# Designing a minibinder against a DUF11 domain-containing protein from Streptosporangiaceae

Target sequence: MRRHLTAFAAIALAGGMLLTPGGANAAAAAPTAAHVAPPLSPLKLTAYYPRRVYAGDTITYTLRTRNTGDWATDIAYVGGYVPRQARKVRITGPSGSICEADGREVGCLLDTLKPGRSVTIKVKVWLRSSARGTAAAEFASASIDVPAGGLDTLDIHGIDVGTDLKYVRVKTRIL

Starting binder: EEEEEEEEEEFKKYKKLMKKFLKKIPKNSKKYKKLKKVLKLMIKAYKKNFFNFKIIFKLFIKVLKQ

Backbone model:
């Protein structure tokens, strides 16, 4: 599902090549430092999951979200969709997180995540005893940074700059 | 097409409702600041077609009730 990459996002060029490499002179010479928008805190999501399970088993997805940027998040979020074969779902996060599961959907609000730090979310899925095929899940993380001047200076460009919304898709074969 | 218009109208209703709840919270409070960030997350999720905005609304209510 890399194709859902928001290549057409206003910062699609920022998607790894524009802001760092040969564009450093052009992008750094651009008014980035003079721009009042706050820096964004990119989050990298890593999912740990079993490759194979039996019907009726429990799958535990371990989702680690790391702040790979230089600034702390104001708020971080991890969410996604569990396999359709789930009969029960539980999501838990670290102390201070607020999590919810609703059908196949899960989500957790996380507090500030400092640069270089990681937090772990666990998603537990109880498969139906009749489950067959492939248990497919997808998860993503996002950060929200409040621009300088608070929410009154909010526009969509200031919020979305540097945020990488990319699903991590995982599959588990049901034996 | 009809489902997209219906979903957009539903999103606008959720957004208006969240703003109404925010008006009842002291603007200098920690709760207000957190709820406003959750509102921004819901708007971002809808605009980017990421995450279901309804589950984010449920999370908003959980924060509100704390």
């Amino acid at each position: 599902m890399r194709r859902h990459l928001t290549a057409f996002a206003a910062i699609a060029l920022a998607g790894g090549m524009l802001l760092t490499p040969g564009g450093a002179n052009a992008a750094a010479a651009a008014p980035t430092a003079a721009h009042v928008a706050p820096p964004l805190s990119p989050l990298k999501l890593t999912a740990y999951y079993p490759r194979r399970v039996y019907a009726g088993d429990t799958i535990t997805y371990t989702l680690r979200t790391r702040n790979t940027g230089d600034w702390a998040t104001d708020i971080a979020y991890v969410g996604g969709y569990v396999p359709r074969q789930a009969r029960k779902v539980r999501i838990t996060g670290p102390s201070g997180s607020i999590c919810e599961a609703d059908g196949r959907e899960v989500g957790c609000l996380l507090d500030t995540l400092k640069p270089g730090r990681s937090v772990t979310i666990k998603v537990k899925v109880w498969l139906r005893s009749s489950a067959r095929g492939t248990a497919a899940a997808e998860f993503a993380s996002a950060s929200i940074d409040v621009p300088a001047g608070g929410l009154d200076t909010l526009d969509i460009h200031g919020i979305d700059v540097g945020t990488d919304l990319k699903y991590v898709r995982v599959k588990t074969r049901i034996l | 097409e009809e489902e997209e218009e219906e979903e957009e109208e539903e999103f606008k209703k959720y957004k208006k409702l969240m703003k109404k709840f925010l008006k009842k919270i002291p603007k200098n409070s920690k709760k207000y600041k957190k709820l406003k960030k959750v509102l921004k997350l819901m708007i971002k999720a809808y605009k980017k077609n990421f995450f279901n905005f309804k589950i984010i609304f449920k999370l908003f209510i959980k924060v509100l009730k704390q």

All structures and binding outcomes here are computational predictions, and none comes from an assay.

## Step 1: Lys36→Met + Phe50→Val + Asn52→Tyr + Lys62→Leu

Is this set of mutations bad news for binding?

Prediction: Yes, very bad news. The starting design remains the template, the best binder so far.

The variant cannot be placed reliably on the target. In the template, Lys36 of helix 2 touches target Leu151, while the following loop sets Phe50 against target Ala140 and Leu165–Tyr167 and hydrogen-bonds Asn52 to Glu105. Lys62, in helix 3, forms a salt bridge with target Glu100. Losing that charge or the Phe50 ring could hurt, but neither loss is isolated.

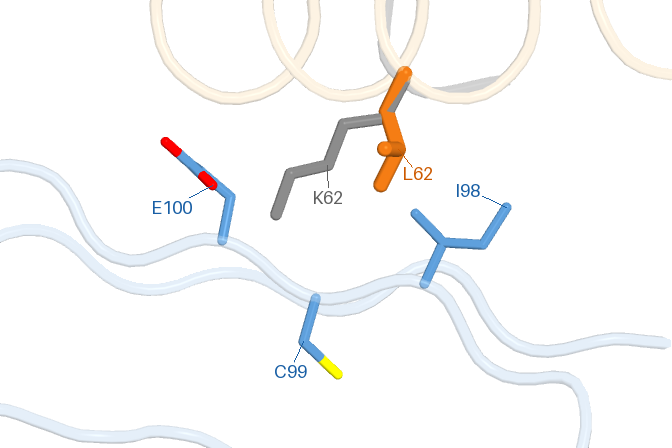
Lys62→Leu laid onto the earlier pose near target Ile98, Cys99 and Glu100, with the old side chain gray, the new one orange and target residues blue. Here and below, any dashes link polar atoms that lie close in one sampled model; only those that persist from model to model count as bonds in the text.

## Step 2: Leu39→Tyr + Lys40→Tyr + Leu59→Ile

Say we engineer these into the binder. Gain, loss, or no real change?

Prediction: Gain. This becomes the template.

In helix 2, Leu39 has no lasting contact, whereas Tyr39 touches target Leu151 and hydrogen-bonds to its backbone. Position 40 trades target Leu151, Leu154 and Ile159 for Val146, Pro147 and a hydrogen bond to the Gly150 backbone. Tyrosine's ring and hydroxyl plausibly suit a loop offering both nonpolar surface and exposed backbone. In helix 3, Ile59 keeps target Tyr77, Glu100 and Leu109 but releases Ile98 and Cys99.

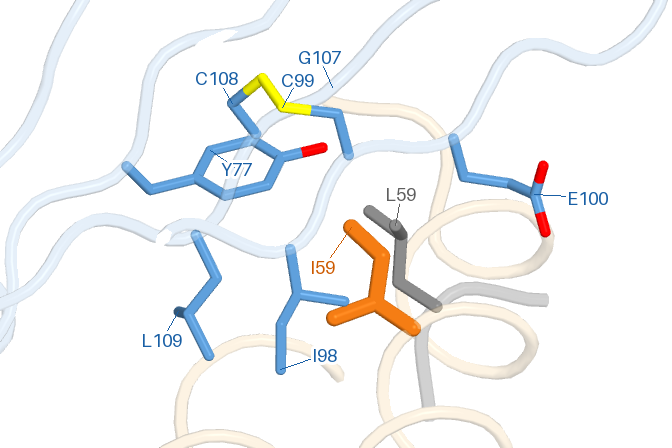
Leu59→Ile among target Tyr77, Ile98, Glu100 and Leu109.

## Step 3: Leu41→Phe + Lys58→Met + Ile59→Leu

Would these mutations set the binder back?

Prediction: No, it is more like standing still. The template is unchanged.

Phe41, in helix 2, meets target Tyr77 and Ile144 just as leucine does. Met58, in helix 3, lies against target Glu100 and Asp102 but cannot keep lysine's salt bridge to Asp102. Leu59 regains target Ile98 and Cys99. Either each swap is tolerated or their effects cancel.

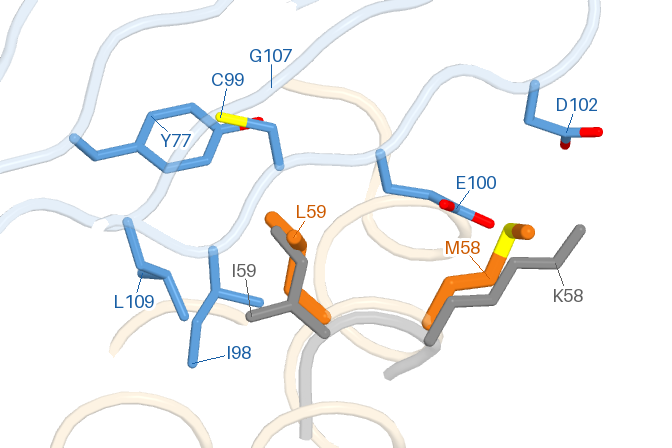
Ile59→Leu and Lys58→Met near target Tyr77, Ile98, Glu100 and Asp102.

## Step 4: Tyr40→Lys + Ile59→Leu

How would you categorise this pair: affinity-enhancing, affinity-reducing, or affinity-neutral?

Prediction: Strongly affinity-reducing. The template stays.

Lys40 gives up tyrosine's hold on target Val146, Pro147 and Gly150 and finds no stable replacement. Binder Lys19 also loses its salt bridge to target Asp152. Leu59 makes the same contacts as in the neutral step 3, so the missing tyrosine is the likelier cause.

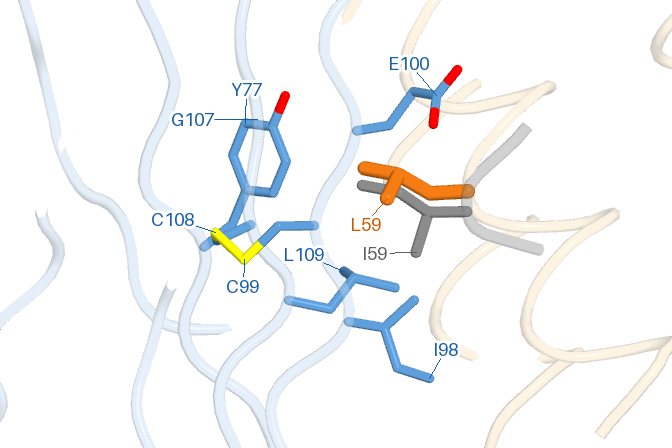
Ile59→Leu beside target Tyr77, Ile98, Cys99 and Leu109.

## Step 5: Tyr32→Phe + Tyr40→Val + Lys58→Tyr

Does this trio spell trouble for binding?

Prediction: Yes, serious trouble. We keep the template.

No dependable binding pose emerges. In the template, Tyr32 of helix 2 only grazes target Leu151, and step 3 suggests that Lys58 can spare its salt bridge. Suspicion falls on Val40, which is much shorter than tyrosine and has no hydroxyl to offer the target's Gly150 backbone.

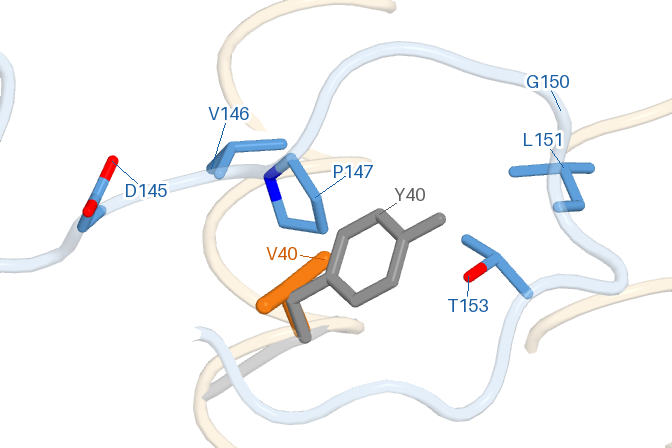
Tyr40→Val laid onto the earlier pose near target Val146, Pro147 and Gly150.

## Step 6: Lys19→Thr + Ile59→Met

Suppose we build in these two. Does binding rise, fall, or hold?

Prediction: It falls. The template stands.

Thr19, in helix 1, cannot reproduce lysine's salt bridge to target Asp152. Flexible Met59 picks up target Ile98 and Gly107 but leaves Leu109, as does binder Val38. Either the lost charge pair or looser packing around Leu109 could be responsible.

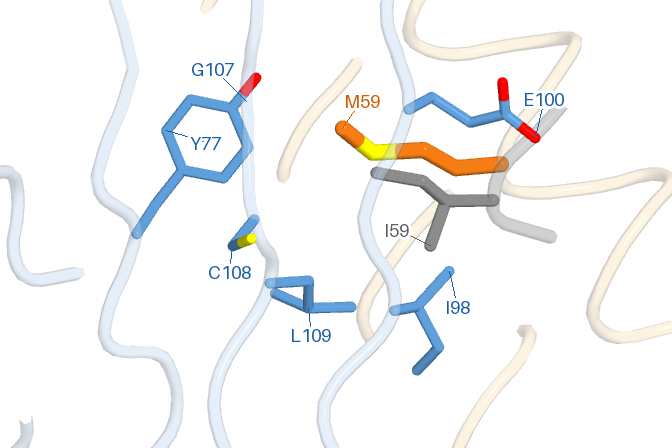
Ile59→Met among target Tyr77, Ile98, Gly107 and Leu109.

## Step 7: Lys36→Val + Tyr40→Arg + Phe50→Thr

Would this combination be a step backward?

Prediction: Yes, binding worsens sharply. The template is retained.

Val36 trades target Leu151 and a hydrogen bond to the Gly149 backbone for Leu154. Arg40 keeps target Pro147 and reaches Thr153, Leu154 and Ile159, but loses Val146 and Gly150. Thr50 holds only target Leu165, dropping Ala140, Lys166 and Tyr167. Removing both aromatic rings probably costs more than the new contacts repay.

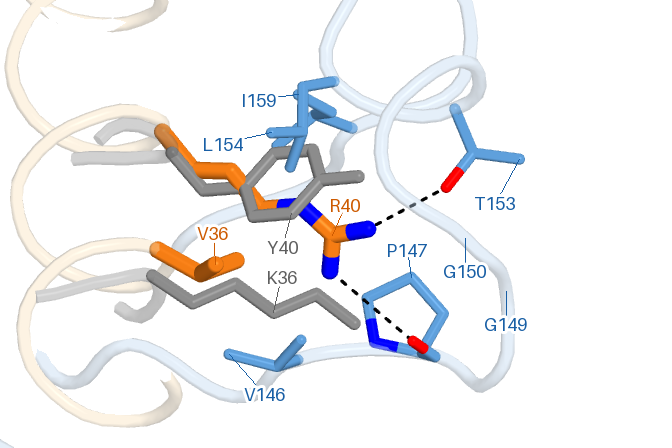
Tyr40→Arg and Lys36→Val near target Pro147, Gly149, Thr153 and Leu154.

## Step 8: Tyr39→Leu + Tyr40→Lys

Is this pair affinity-enhancing, affinity-reducing, or affinity-neutral?

Prediction: Affinity-reducing, by a wide margin. The template holds.

With both tyrosines reverted, the modelled placement is uncertain. Neither replacement offers a ring for the target's Val146–Leu151 loop or a hydroxyl for its backbone. Only Ile59 survives from step 2, which suggests that the gain there depends on one or both tyrosines.

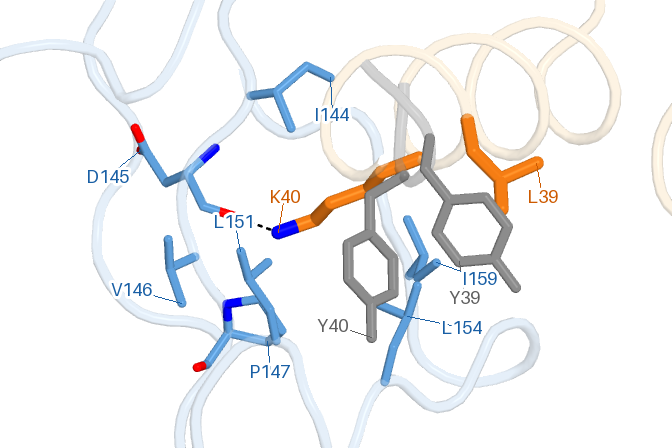
Tyr40→Lys and Tyr39→Leu near target Val146, Pro147 and Leu151.

## Step 9: Asn52→Ser + Lys54→Arg

May I ask whether these mutations are bad news for binding?

Prediction: No, they are good news. This is the new template.

The smaller Ser52 preserves the binder loop's hydrogen bond to target Glu105. In helix 3, Arg54 brushes that same glutamate, where lysine has no steady partner. Binder Ile55 and Lys58 now lean on target Asp102. A better fit to this acidic patch is plausible, though such small contact changes do not fully explain the gain.

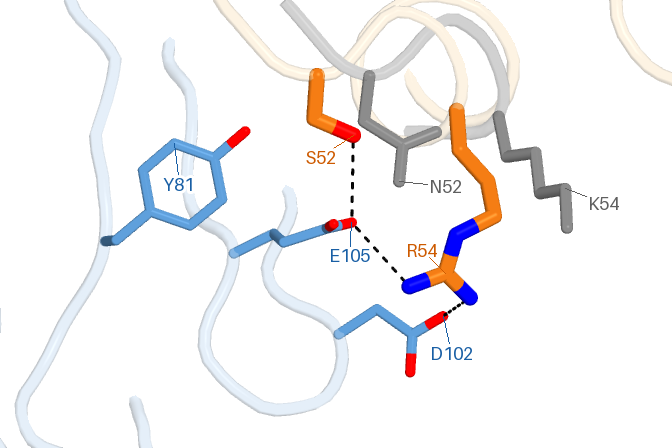
Asn52→Ser and Lys54→Arg near target Tyr81, Asp102 and Glu105.

## Step 10: Leu22→Phe + Phe51→Tyr + Ile59→Tyr

Say we introduce these aromatics. Gain, loss, or no real change?

Prediction: A large loss. The template stays.

The variant finds no convincing pose. In the template, Leu22 of helix 1 touches target Leu151, Phe51 rests on Tyr77, Gly79, Ala140 and Ala142, and Ile59 sits between Tyr77, Ile98 and Leu109. Every replacement is larger, so crowding is possible, as is an unpartnered, buried hydroxyl.

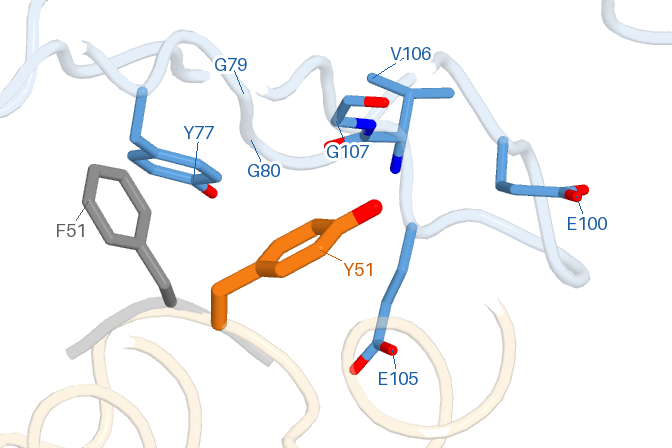
Phe51→Tyr near target Tyr77, Gly79 and Glu105.

## Step 11: Phe50→Tyr + Phe51→Leu

Would these loop mutations take the binder backward?

Prediction: No, it stays about level. The template is unchanged.

Tyr50 keeps target Ala140, Leu165 and Tyr167, releases Lys166 and hydrogen-bonds to the Ser141 backbone. Leu51 loses target Ala140 and Ala142 but still covers Tyr77 and Gly79. Retaining a ring at 50 and nonpolar bulk at 51 appears sufficient.

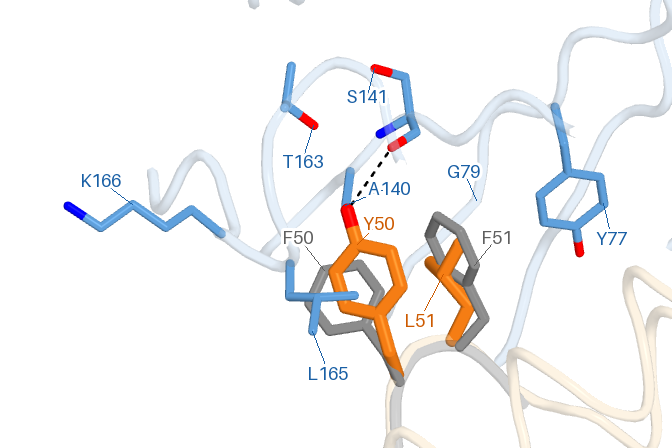
Phe51→Leu and Phe50→Tyr near target Tyr77, Gly79, Ser141 and Leu165.

## Step 12: Tyr40→Asp + Phe50→Tyr

Categorise this pair: does it enhance affinity, reduce it, or leave it alone?

Prediction: It reduces affinity greatly. We keep the template.

Here the template's Tyr40 covers target Ile144, Val146, Pro147 and Leu154. Asp40 reaches only Val146 and Leu151, putting a charge against nonpolar surface. Tyr50 also slips off target Ala140 and Lys166. Since step 11 tolerates Tyr50, aspartate is the likelier culprit.

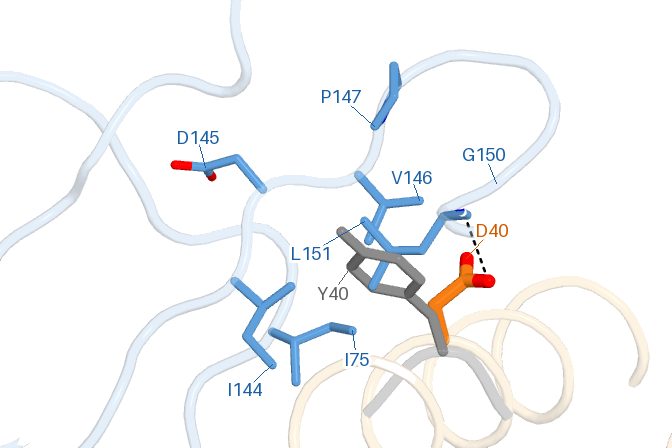
Tyr40→Asp near target Ile144, Val146, Pro147 and Leu151.

## Step 13: Lys34→Ile + Val38→Phe + Lys48→His + Arg54→Ile

Is this group bad news for binding?

Prediction: Yes, very much so. The template stands.

In helix 2, Ile34 loses lysine's faint contact with target Asp111, Phe38 presses on Tyr77 and Leu109 where valine only skims Leu109, and position 48 remains unengaged. Ile54 grazes target Asp102 instead of Glu105. These contacts explain little, although the added bulk or lost positive charge may matter, and binder Tyr40 loses target Ile144 and Pro147.

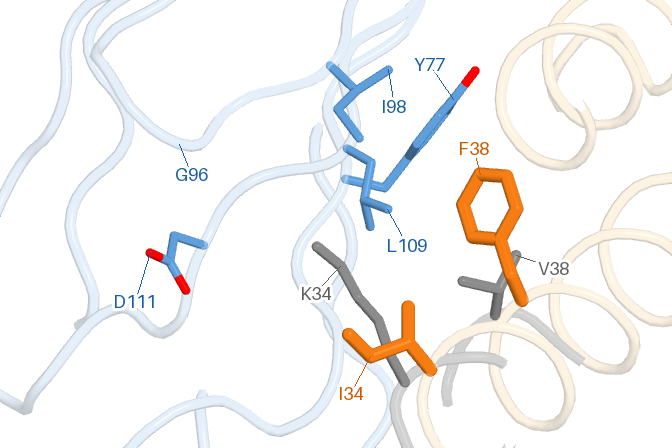
Val38→Phe and Lys34→Ile near target Tyr77, Leu109 and Asp111.

## Step 14: Lys36→Val + Lys37→Leu + Lys44→Ile + Ile55→Val

Suppose we make these mutations. Gain, loss, or no real change?

Prediction: Gain. This becomes the template.

Along helix 2, Val36 exchanges target Gly149 and Leu154 for Leu151, and Ile44 shifts from Ile144 to Ile159. Leu37 keeps target Asp74, Ile75 and Val146, while binder Lys33 takes over the Asp74 salt bridge. In helix 3, Val55 trades target Ala101 and Asp102 for Val106. Nonpolar side chains probably suit helix 2's largely hydrophobic partners better than lysines, but no mutation earns the credit alone. Binder Lys19 loses target Asp152, so that salt bridge seems dispensable.

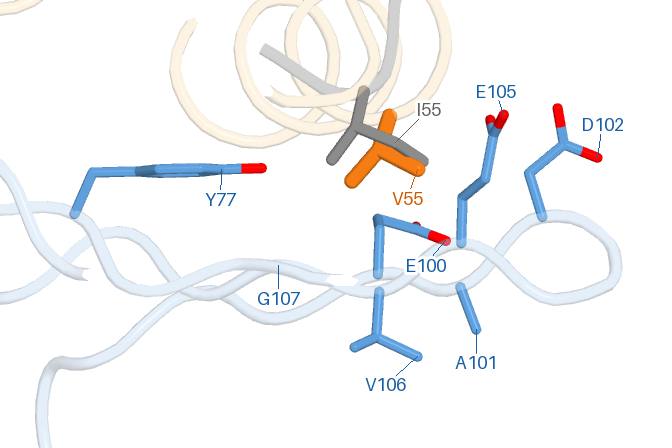
Ile55→Val near target Glu100, Asp102, Glu105 and Val106.

## Step 15: Phe51→Ala + Arg54→His + Lys62→Ala + Val63→Trp

Would these mutations be a step backward?

Prediction: Yes, a long one. The template is retained.

Phe51 spans target Tyr77, Gly79 and Ala140–Ala142, whereas alanine only brushes Tyr77, Tyr81 and Glu105. Ala62 loses the salt bridge to target Glu100 and the hydrogen bond to the Cys99 backbone. His54 and Trp63 keep their predecessors' partners, target Asp102 and Ile98, so the two truncations are the likelier causes.

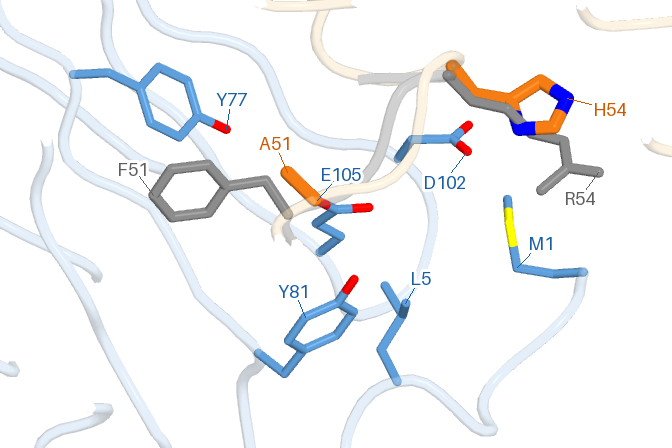
Phe51→Ala and Arg54→His near target Tyr77, Tyr81, Asp102 and Glu105, with the old binder laid onto the new pose.

## The best design

The step 14 design, carrying the mutations of steps 2, 9 and 14, is best overall. It has a confidently modelled interface and is predicted to bind far better than the start.

Final binder: EEEEEEEEEEFKKYKKLMKKFLKKIPKNSKKYKKLVLVYYLMIIAYKKNFFSFRVIFKIFIKVLKQ

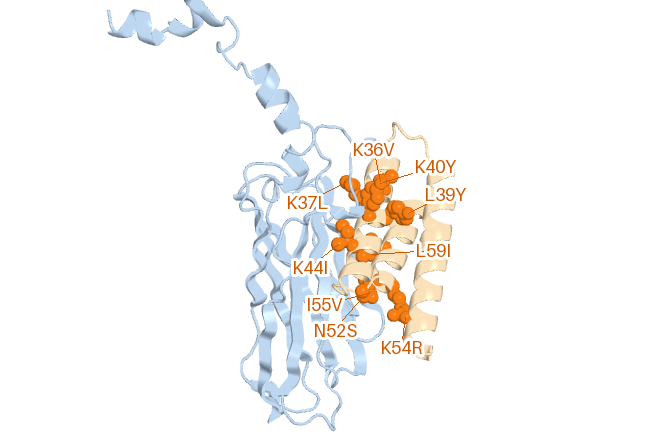
The final complex, with the target pale blue, the binder pale orange and side chains that differ from the start as orange spheres.

## What this target wants

The predictions favor a largely nonpolar face on binder helix 2: Val36, Leu37, Leu41 and Ile44, meeting target Leu151, Val146, Tyr77 and Ile159. Tyr40, which ends up against target Leu154, Ile156 and Ile159, has the most consistent support, since every variant replacing it fares far worse.

In the binder loop, they favor an aromatic at 50 for target Leu165 and Tyr167, Phe or Leu at 51 for Tyr77 and Gly79, and a small hydrogen-bonding residue at 52 for Glu105. In helix 3, Ile or Leu at 59 suits target Tyr77 and Leu109, while Lys62 pairs with Glu100.

The predictions argue against small or charged residues at 40, small ones at 50 or 51, and losing the charge at 62, and more tentatively against aromatic bulk at 38 or 59. Because mutations always arrive in groups, each of these preferences remains an inference.